# Binding a hydrophobic helix amid acidic residues

A hydrophobic patch ringed by negative charges poses a chemical problem: a binder has to cover the nonpolar surface while compensating any charged groups it strips of water. The target here, an acyl carrier protein from Mycobacteriaceae, presents such a site along a helix and the loop leading into it. The starting design is a helical minibinder of 65 residues. All structures and binding outcomes below are computed rather than measured.

Target sequence: MSGGAPSTTRGKATLTSDSGVPSHAVTSSNPEAVSAALTEILREDMNVDTRRVTRESRLIDDVGLDSVAFAIGMVAIEDKLGVALSEEDLLSCGTVGDLEAAILAKVPAAHLNS

Starting binder: SAYRELLRILEEVAGMDEREVRRYAPRIMRLLGGLRRREKDEIFARYPREIIRIIRIARRLKRAQ

Here is the predicted structure of the unmutated complex.
């Protein structure tokens, strides 16, 4: 069950020297809500400094998660978002963006229909 | 060592009821936090379900406070 991935709204820079704002940061849709919730889980439950974390950050190499931190995050995701990730789901996730996508794929359609 | 103590406890967790795991969960979480990265990875590979169960119980204890 794939949750609908809403269209990303692109902000076009009118100046050539913009501060780089990732395209994802400008969305006001379901993927942005998942991203914000995951960032909060990383910060609050896993004690990660999220100021340098992006969707391209590798969970092991860049964020520095060990297997216990992954388990803590998985339980927190289930508890706070109602999404149960399997071990297979986690093994498929290399980056924060991969984890966001796995969560989105399992978010109940009720969030989109309510 | 802390690692060997934790391995021994985790072998027994499958036989513990929730009340007994609740008693040990804070100690188990402390022991886990004190392990080196490679030790954490090895122990999780051996006892993934037990560790997840302990984390769930520890979170429930915090929420009950």
């Amino acid at each position: 069950m794939s949750g609908g991935a809403p269209s990303t709204t692109r902000g076009k820079a009118t100046l050539t020297s913009d501060s780089g704002v990732p395209s994802h940061a400008v969305t006001s849709s379901n993927p942005e809500a998942v991203s914000a919730a995951l960032t909060e889980i990383l910060r609050e439950d896993m004690n990660v400094d999220t100021r340098r974390v992006t969707r391209e950050s590798r969970l092991i190499d860049d964020v520095g998660l060990d297997s216990v931190a992954f388990a803590i995050g998985m339980v927190a995701i289930e508890d706070k978002l109602g999404v149960a990730l399997s071990e297979e789901d986690l093994l498929s996730c290399g980056t924060v963006g991969d984890l966001e996508a796995a969560i989105l794929a399992k978010v109940p359609a009720a969030h989109l229909n309510s | 060592s802390a690692y060997r103590e934790l391995l021994r406890i985790l072998e027994e967790v499958a036989g513990m009821d929730e009340r007994e795991v609740r008693r040990y969960a804070p100690r188990i979480m402390r022991l886990l936090g004190g392990l080196r990265r490679r030790e954490k990875d090895e122990i999780f590979a051996r006892y993934p379900r037990e560790i997840i169960r302990i984390i769930r119980i520890a979170r429930r204890l915090k929420r009950a406070q």

The target helix displays nonpolar V68, A71, I72, M74 and V75, with acidic D45, D66, E78, D79 and E87 around them. Each variant changes the binder and is compared with the best design so far, initially the starting one.

## The middle of the target helix

What happens when I55->W puts a tryptophan on binder helix 4?

Result: Predicted affinity is much lower, and the change is dropped. I55 rests against target A71, I72 and V75, whereas the variant cannot be placed reliably on the target. The large indole ring probably does not fit the space that isoleucine fills.

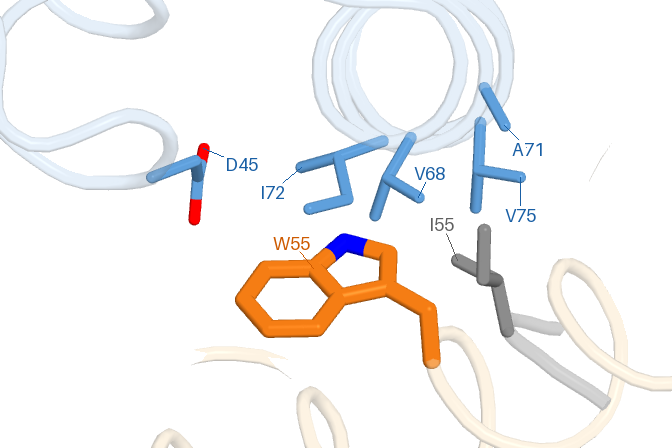
I55->W, with the old side chain gray, the new one orange, and target D45, V68, A71, I72 and V75 blue. These views use one predicted model apiece and draw its polar contacts as dashes; the text counts only contacts that most of the models share.

How does I55->W fare together with R59->H, one helical turn away?

Result: This pair also gives far lower predicted affinity, so the starting design stays. R59 forms salt bridges with target D45 and D79 and lies against V75 and A76. Histidine is shorter and mostly neutral, but no dependable binding arrangement emerges, and tryptophan alone could explain the loss.

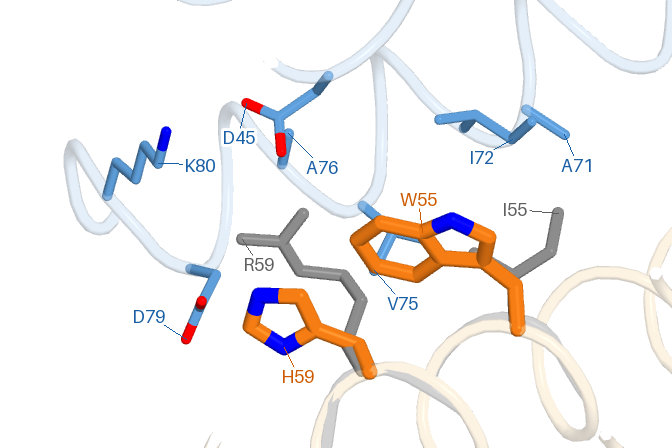
I55->W and R59->H laid onto the earlier pose, near target D45, A71, I72, V75 and D79.

## The contacts of binder helices 2 and 3

What follows from K40->A on helix 3 with E50->Q on helix 4?

Result: Predicted affinity is higher, and both changes are carried forward. A40 gives up lysine's salt bridge to target D66 but still touches D66 and V68, while binder F44 gains contact with target E87. Position 50 has no lasting target contact before or after. Alanine may fit more comfortably, or removing a negative charge may help near an acidic target; neither change is tested alone.

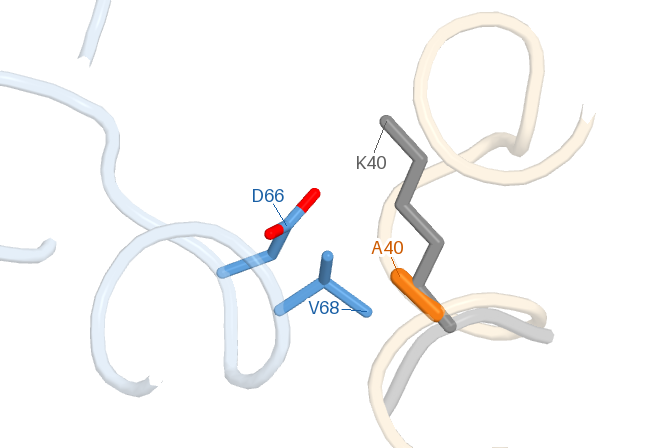
K40->A beside target D66 and V68.

What does M29->L do on helix 2?

Result: It makes predicted affinity much lower, so methionine stays. M29 reaches target I72, but leucine keeps no consistent contact, and binder F44 loses touch with target E87. Although both side chains are hydrophobic, the longer, unbranched methionine seems better able to span this gap.

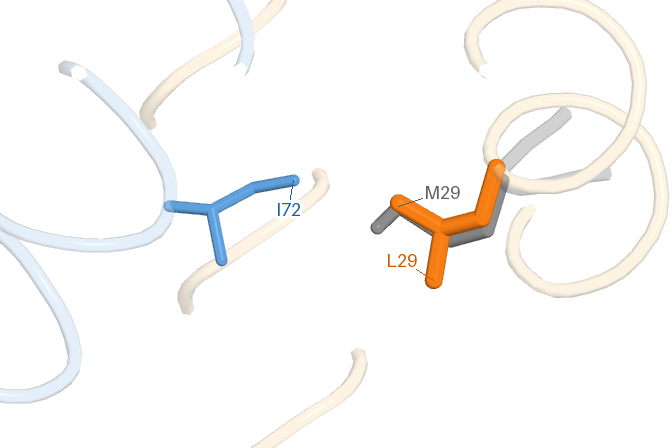
M29->L beside target I72.

How does the design respond to F44->Y on helix 3?

Result: Predicted affinity is higher, and Y44 joins A40 and Q50 in the best design so far. The ring still lies against target S67 and A71, and its contact with target E87 becomes a hydrogen bond. Binder I52 also gains contacts with target A71 and V75. The added hydroxyl plausibly suits a position where nonpolar surface meets a carboxylate.

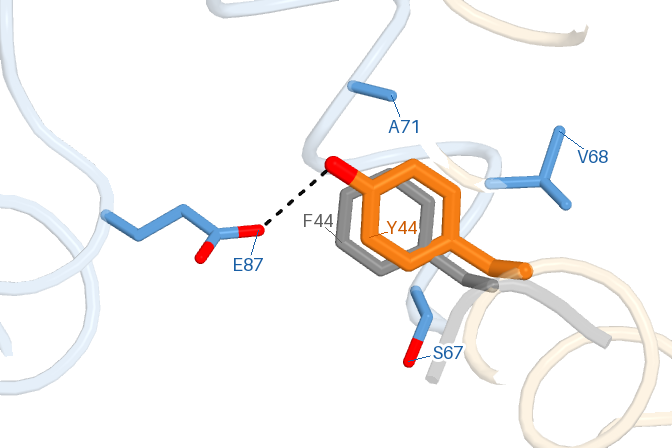
F44->Y among target S67, V68, A71 and E87.

## The acidic rim and binder helix 4

What is the effect of Y44->N combined with R59->D?

Result: Predicted affinity is far lower, and neither change is kept. The variant has no trustworthy modelled position on the target. Asparagine lacks the ring that covers target S67 and A71, and aspartate would bring negative charge toward target D45 and D79, arginine's former partners. Either could be responsible.

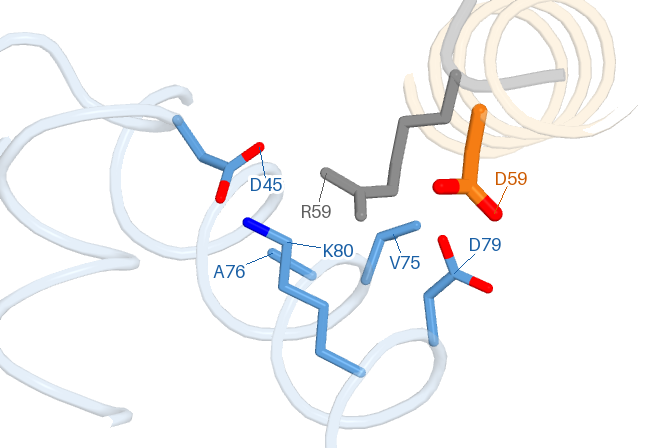
R59->D laid onto the earlier pose, near target D45, V75, A76, D79 and K80.

What comes of adding two arginines, E42->R on helix 3 and P48->R on helix 4?

Result: Predicted affinity is about the same, and the pair is not adopted. Position 42 makes no sustained target contact either way. Unlike proline, R48 reaches target E87 and forms a salt bridge. However, binder R37 loses a hydrogen bond to the target G64 backbone, and binder I52 loses contact with target A71 and V75, so gains and losses may cancel.

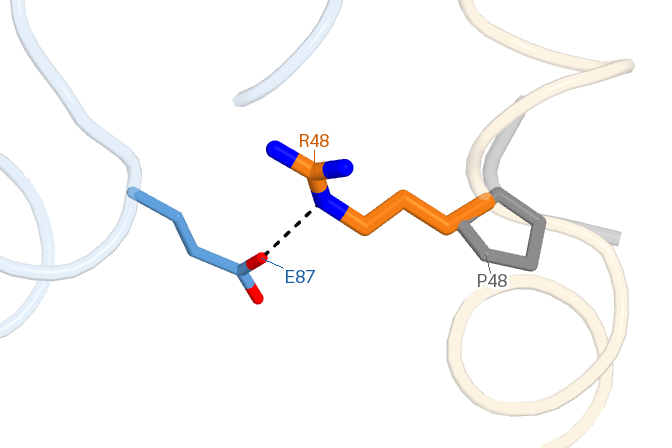
P48->R beside target E87.

How do the neighbouring changes I55->F and R56->A affect binding?

Result: Together they give much lower predicted affinity and are discarded. The prediction settles on no reliable complex. Phenylalanine may crowd target A71, I72 and V75, as suspected for tryptophan. Alanine is also too short to replace R56, which leans on target V75 and pairs with E78, so the cause cannot be separated.

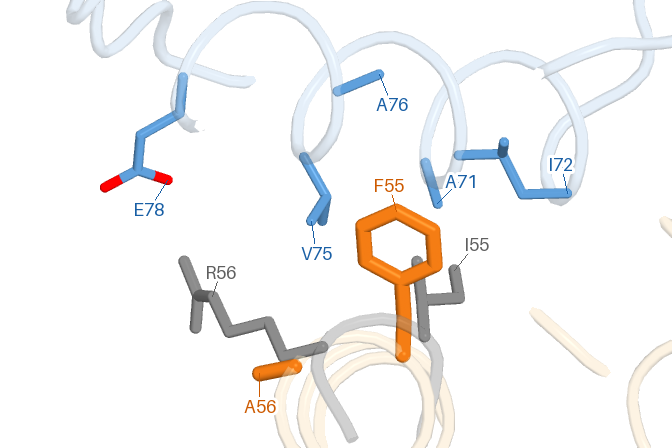
I55->F and R56->A laid onto the earlier pose, near target A71, I72, V75, A76 and E78.

## The start of the target helix and the binder's scaffold

What happens with A40->Q and D41->E on helix 3?

Result: Predicted affinity is much lower, so A40 and D41 remain. D41 hydrogen-bonds to both the backbone and side chain of target S67, which E41 only grazes. Q40 keeps contact with target V68 but not D66, and binder R37 loses its bond to target G64. Short side chains seem to suit this close approach, though the changes are not tested separately. Glutamate preserves aspartate's charge but need not preserve its hydrogen-bond geometry.

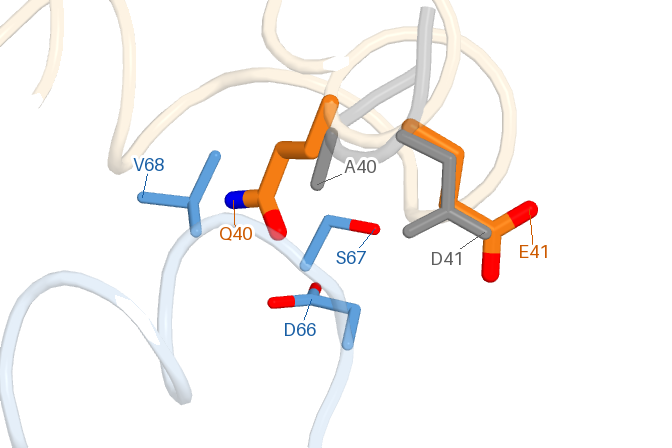
A40->Q and D41->E beside target D66, S67 and V68.

What is the outcome of V21->A on helix 2?

Result: The variant has far lower predicted affinity and is set aside. V21 has no regular contact with the target, yet with alanine the binder's placement becomes uncertain. The contacts do not explain this; valine may support the binder's own fold.

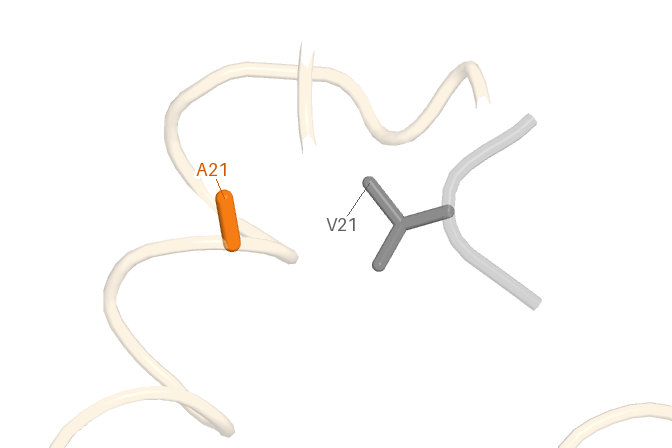
V21->A laid onto the earlier pose, with no target residue close enough to draw.

## The acidic patch and the target loop

How does R59->E on helix 4 fare?

Result: Predicted affinity is much lower, and arginine is retained. E59 still touches target V75, but its negative charge now sits near target D45 and D79, where arginine made salt bridges. Binder Y44 also loses its hydrogen bond to target E87. Repulsion and lost bonds likely outweigh a new salt bridge from binder K62 to target D45.

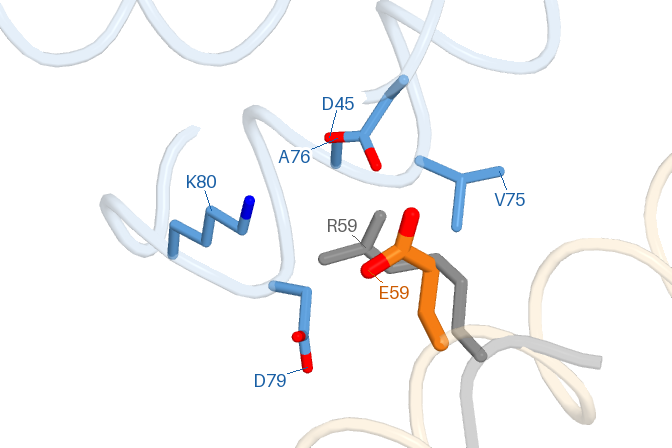
R59->E among target D45, V75, A76, D79 and K80.

What do R37->Y and Y44->F do together on helix 3?

Result: They leave predicted affinity far lower and are not kept. Y37 touches target D66 but lacks arginine's hydrogen bonds to the backbone of target G64 and L65. F44 still covers target S67 and A71 but cannot hydrogen-bond to E87, and binder I52 loses target A71 and V75. The earlier gain from F44->Y alone suggests that removing the hydroxyl accounts for part of this loss.

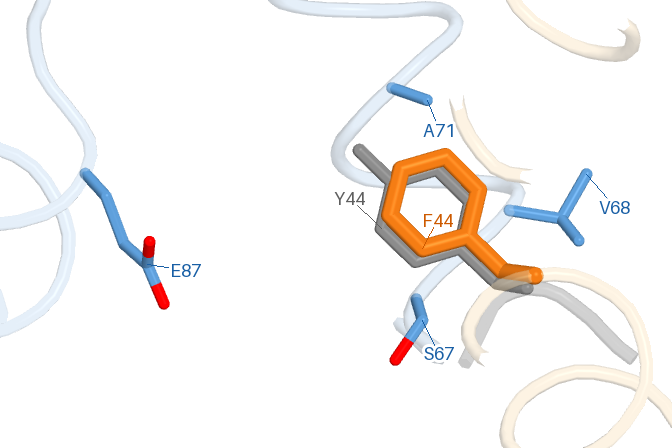
Y44->F among target S67, V68, A71 and E87.

What follows when A40->G removes a methyl group?

Result: Predicted affinity is lower, so alanine stays. A40 sits against target D66 and V68, while glycine merely brushes them and S67. Binder R37 also loses its bond to the target L65 backbone. The methyl group probably supplies useful packing, and glycine's flexibility may loosen helix 3.

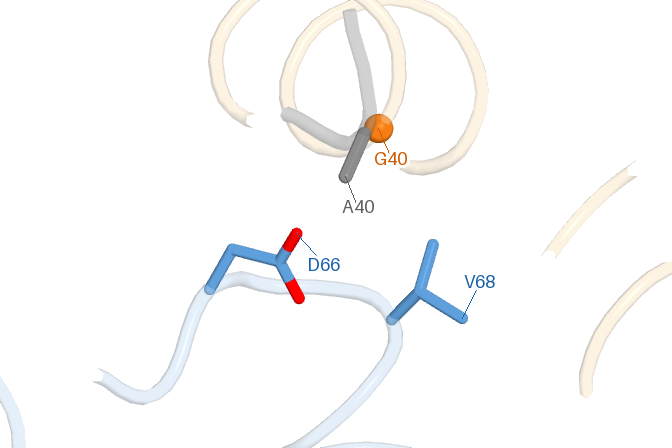
A40->G beside target D66 and V68.

How does the design respond to R37->Y with R59->F?

Result: Predicted affinity is essentially unchanged, and the best design so far stands. Y37 again gives up the bonds to the target loop. F59 loses both salt bridges but lies against target D45, I72, V75, A76 and D79. Binder K62 pairs with target D45, while binder I52 loses target V75. Broad packing by the ring may help offset the missing polar contacts.

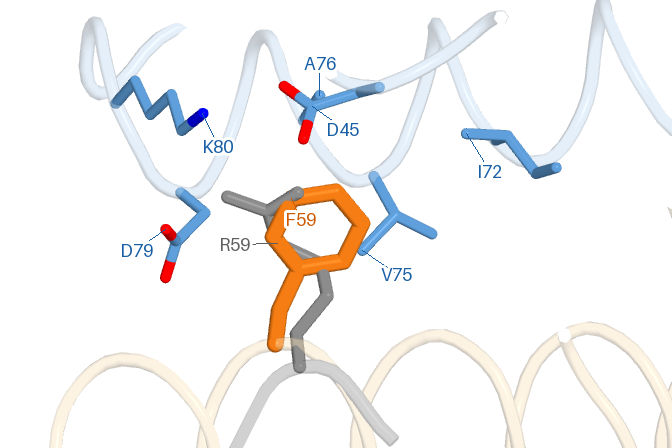
R59->F among target D45, I72, V75, A76, D79 and K80.

What about R37->N with R59->Q?

Result: This combination has lower predicted affinity and is dropped. N37 keeps the contact with target D66 and the backbone bond to G64, but not that to L65. Q59 contacts only target V75, which binder I52 loses. Binder K62 again pairs with target D45, and binder R63 adds packing against target D79. Glutamine offers neither arginine's charge nor phenylalanine's broad surface, a plausible explanation that this pair cannot isolate.

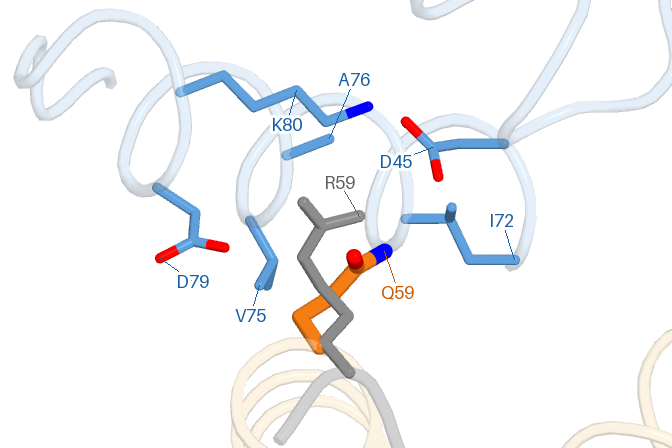
R59->Q among target D45, I72, V75, A76, D79 and K80.

What does R37->V do by itself?

Result: Predicted affinity stays about level, and the change is not adopted. Valine still touches target D66 but forms neither backbone bond to target G64 and L65. Those bonds apparently add little net benefit, perhaps because water can satisfy the loop instead. This hints that the accompanying changes matter more in the earlier losses involving position 37.

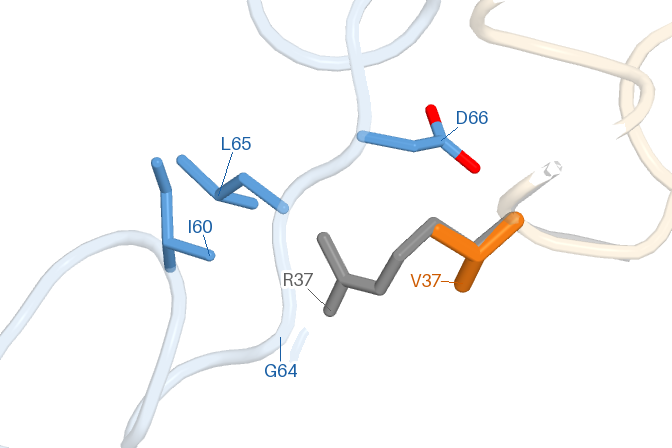
R37->V beside target I60, G64, L65 and D66.

## The whole interface

The best design overall carries K40->A, F44->Y and E50->Q. Its predicted affinity is much higher than that of the starting design, and its interface is modelled with confidence.

Final binder: SAYRELLRILEEVAGMDEREVRRYAPRIMRLLGGLRRREADEIYARYPRQIIRIIRIARRLKRAQ

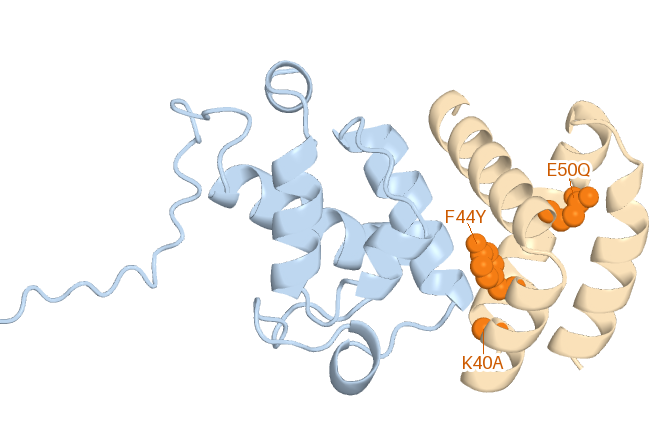
The final complex, with the target pale blue, the binder pale orange, and the changed side chains A40, Y44 and Q50 as orange spheres.

The predictions favor closely fitted nonpolar side chains over the target helix. Binder I52 and I55 together cover target A71, I72, M74 and V75, binder M29 reaches target I72, and binder L32 meets target V68. On helix 3, they favor a small alanine at 40, an aspartate at 41 bonded to target S67, and a tyrosine at 44 whose hydroxyl reaches target E87.

Along the rim, binder R56, R59 and R63 pair with target E78, D45 and D79. Position 59 appears to want positive charge or broad packing, although phenylalanine is tested only alongside another change. Position 37 is more permissive, accepting valine with little predicted effect.

The predictions argue against a bulky aromatic at binder position 55, negative charge at 59, glycine at 40, and lengthening 40 and 41 together. They also favor keeping M29 and V21, where even the conservative replacements tried make predicted affinity much lower.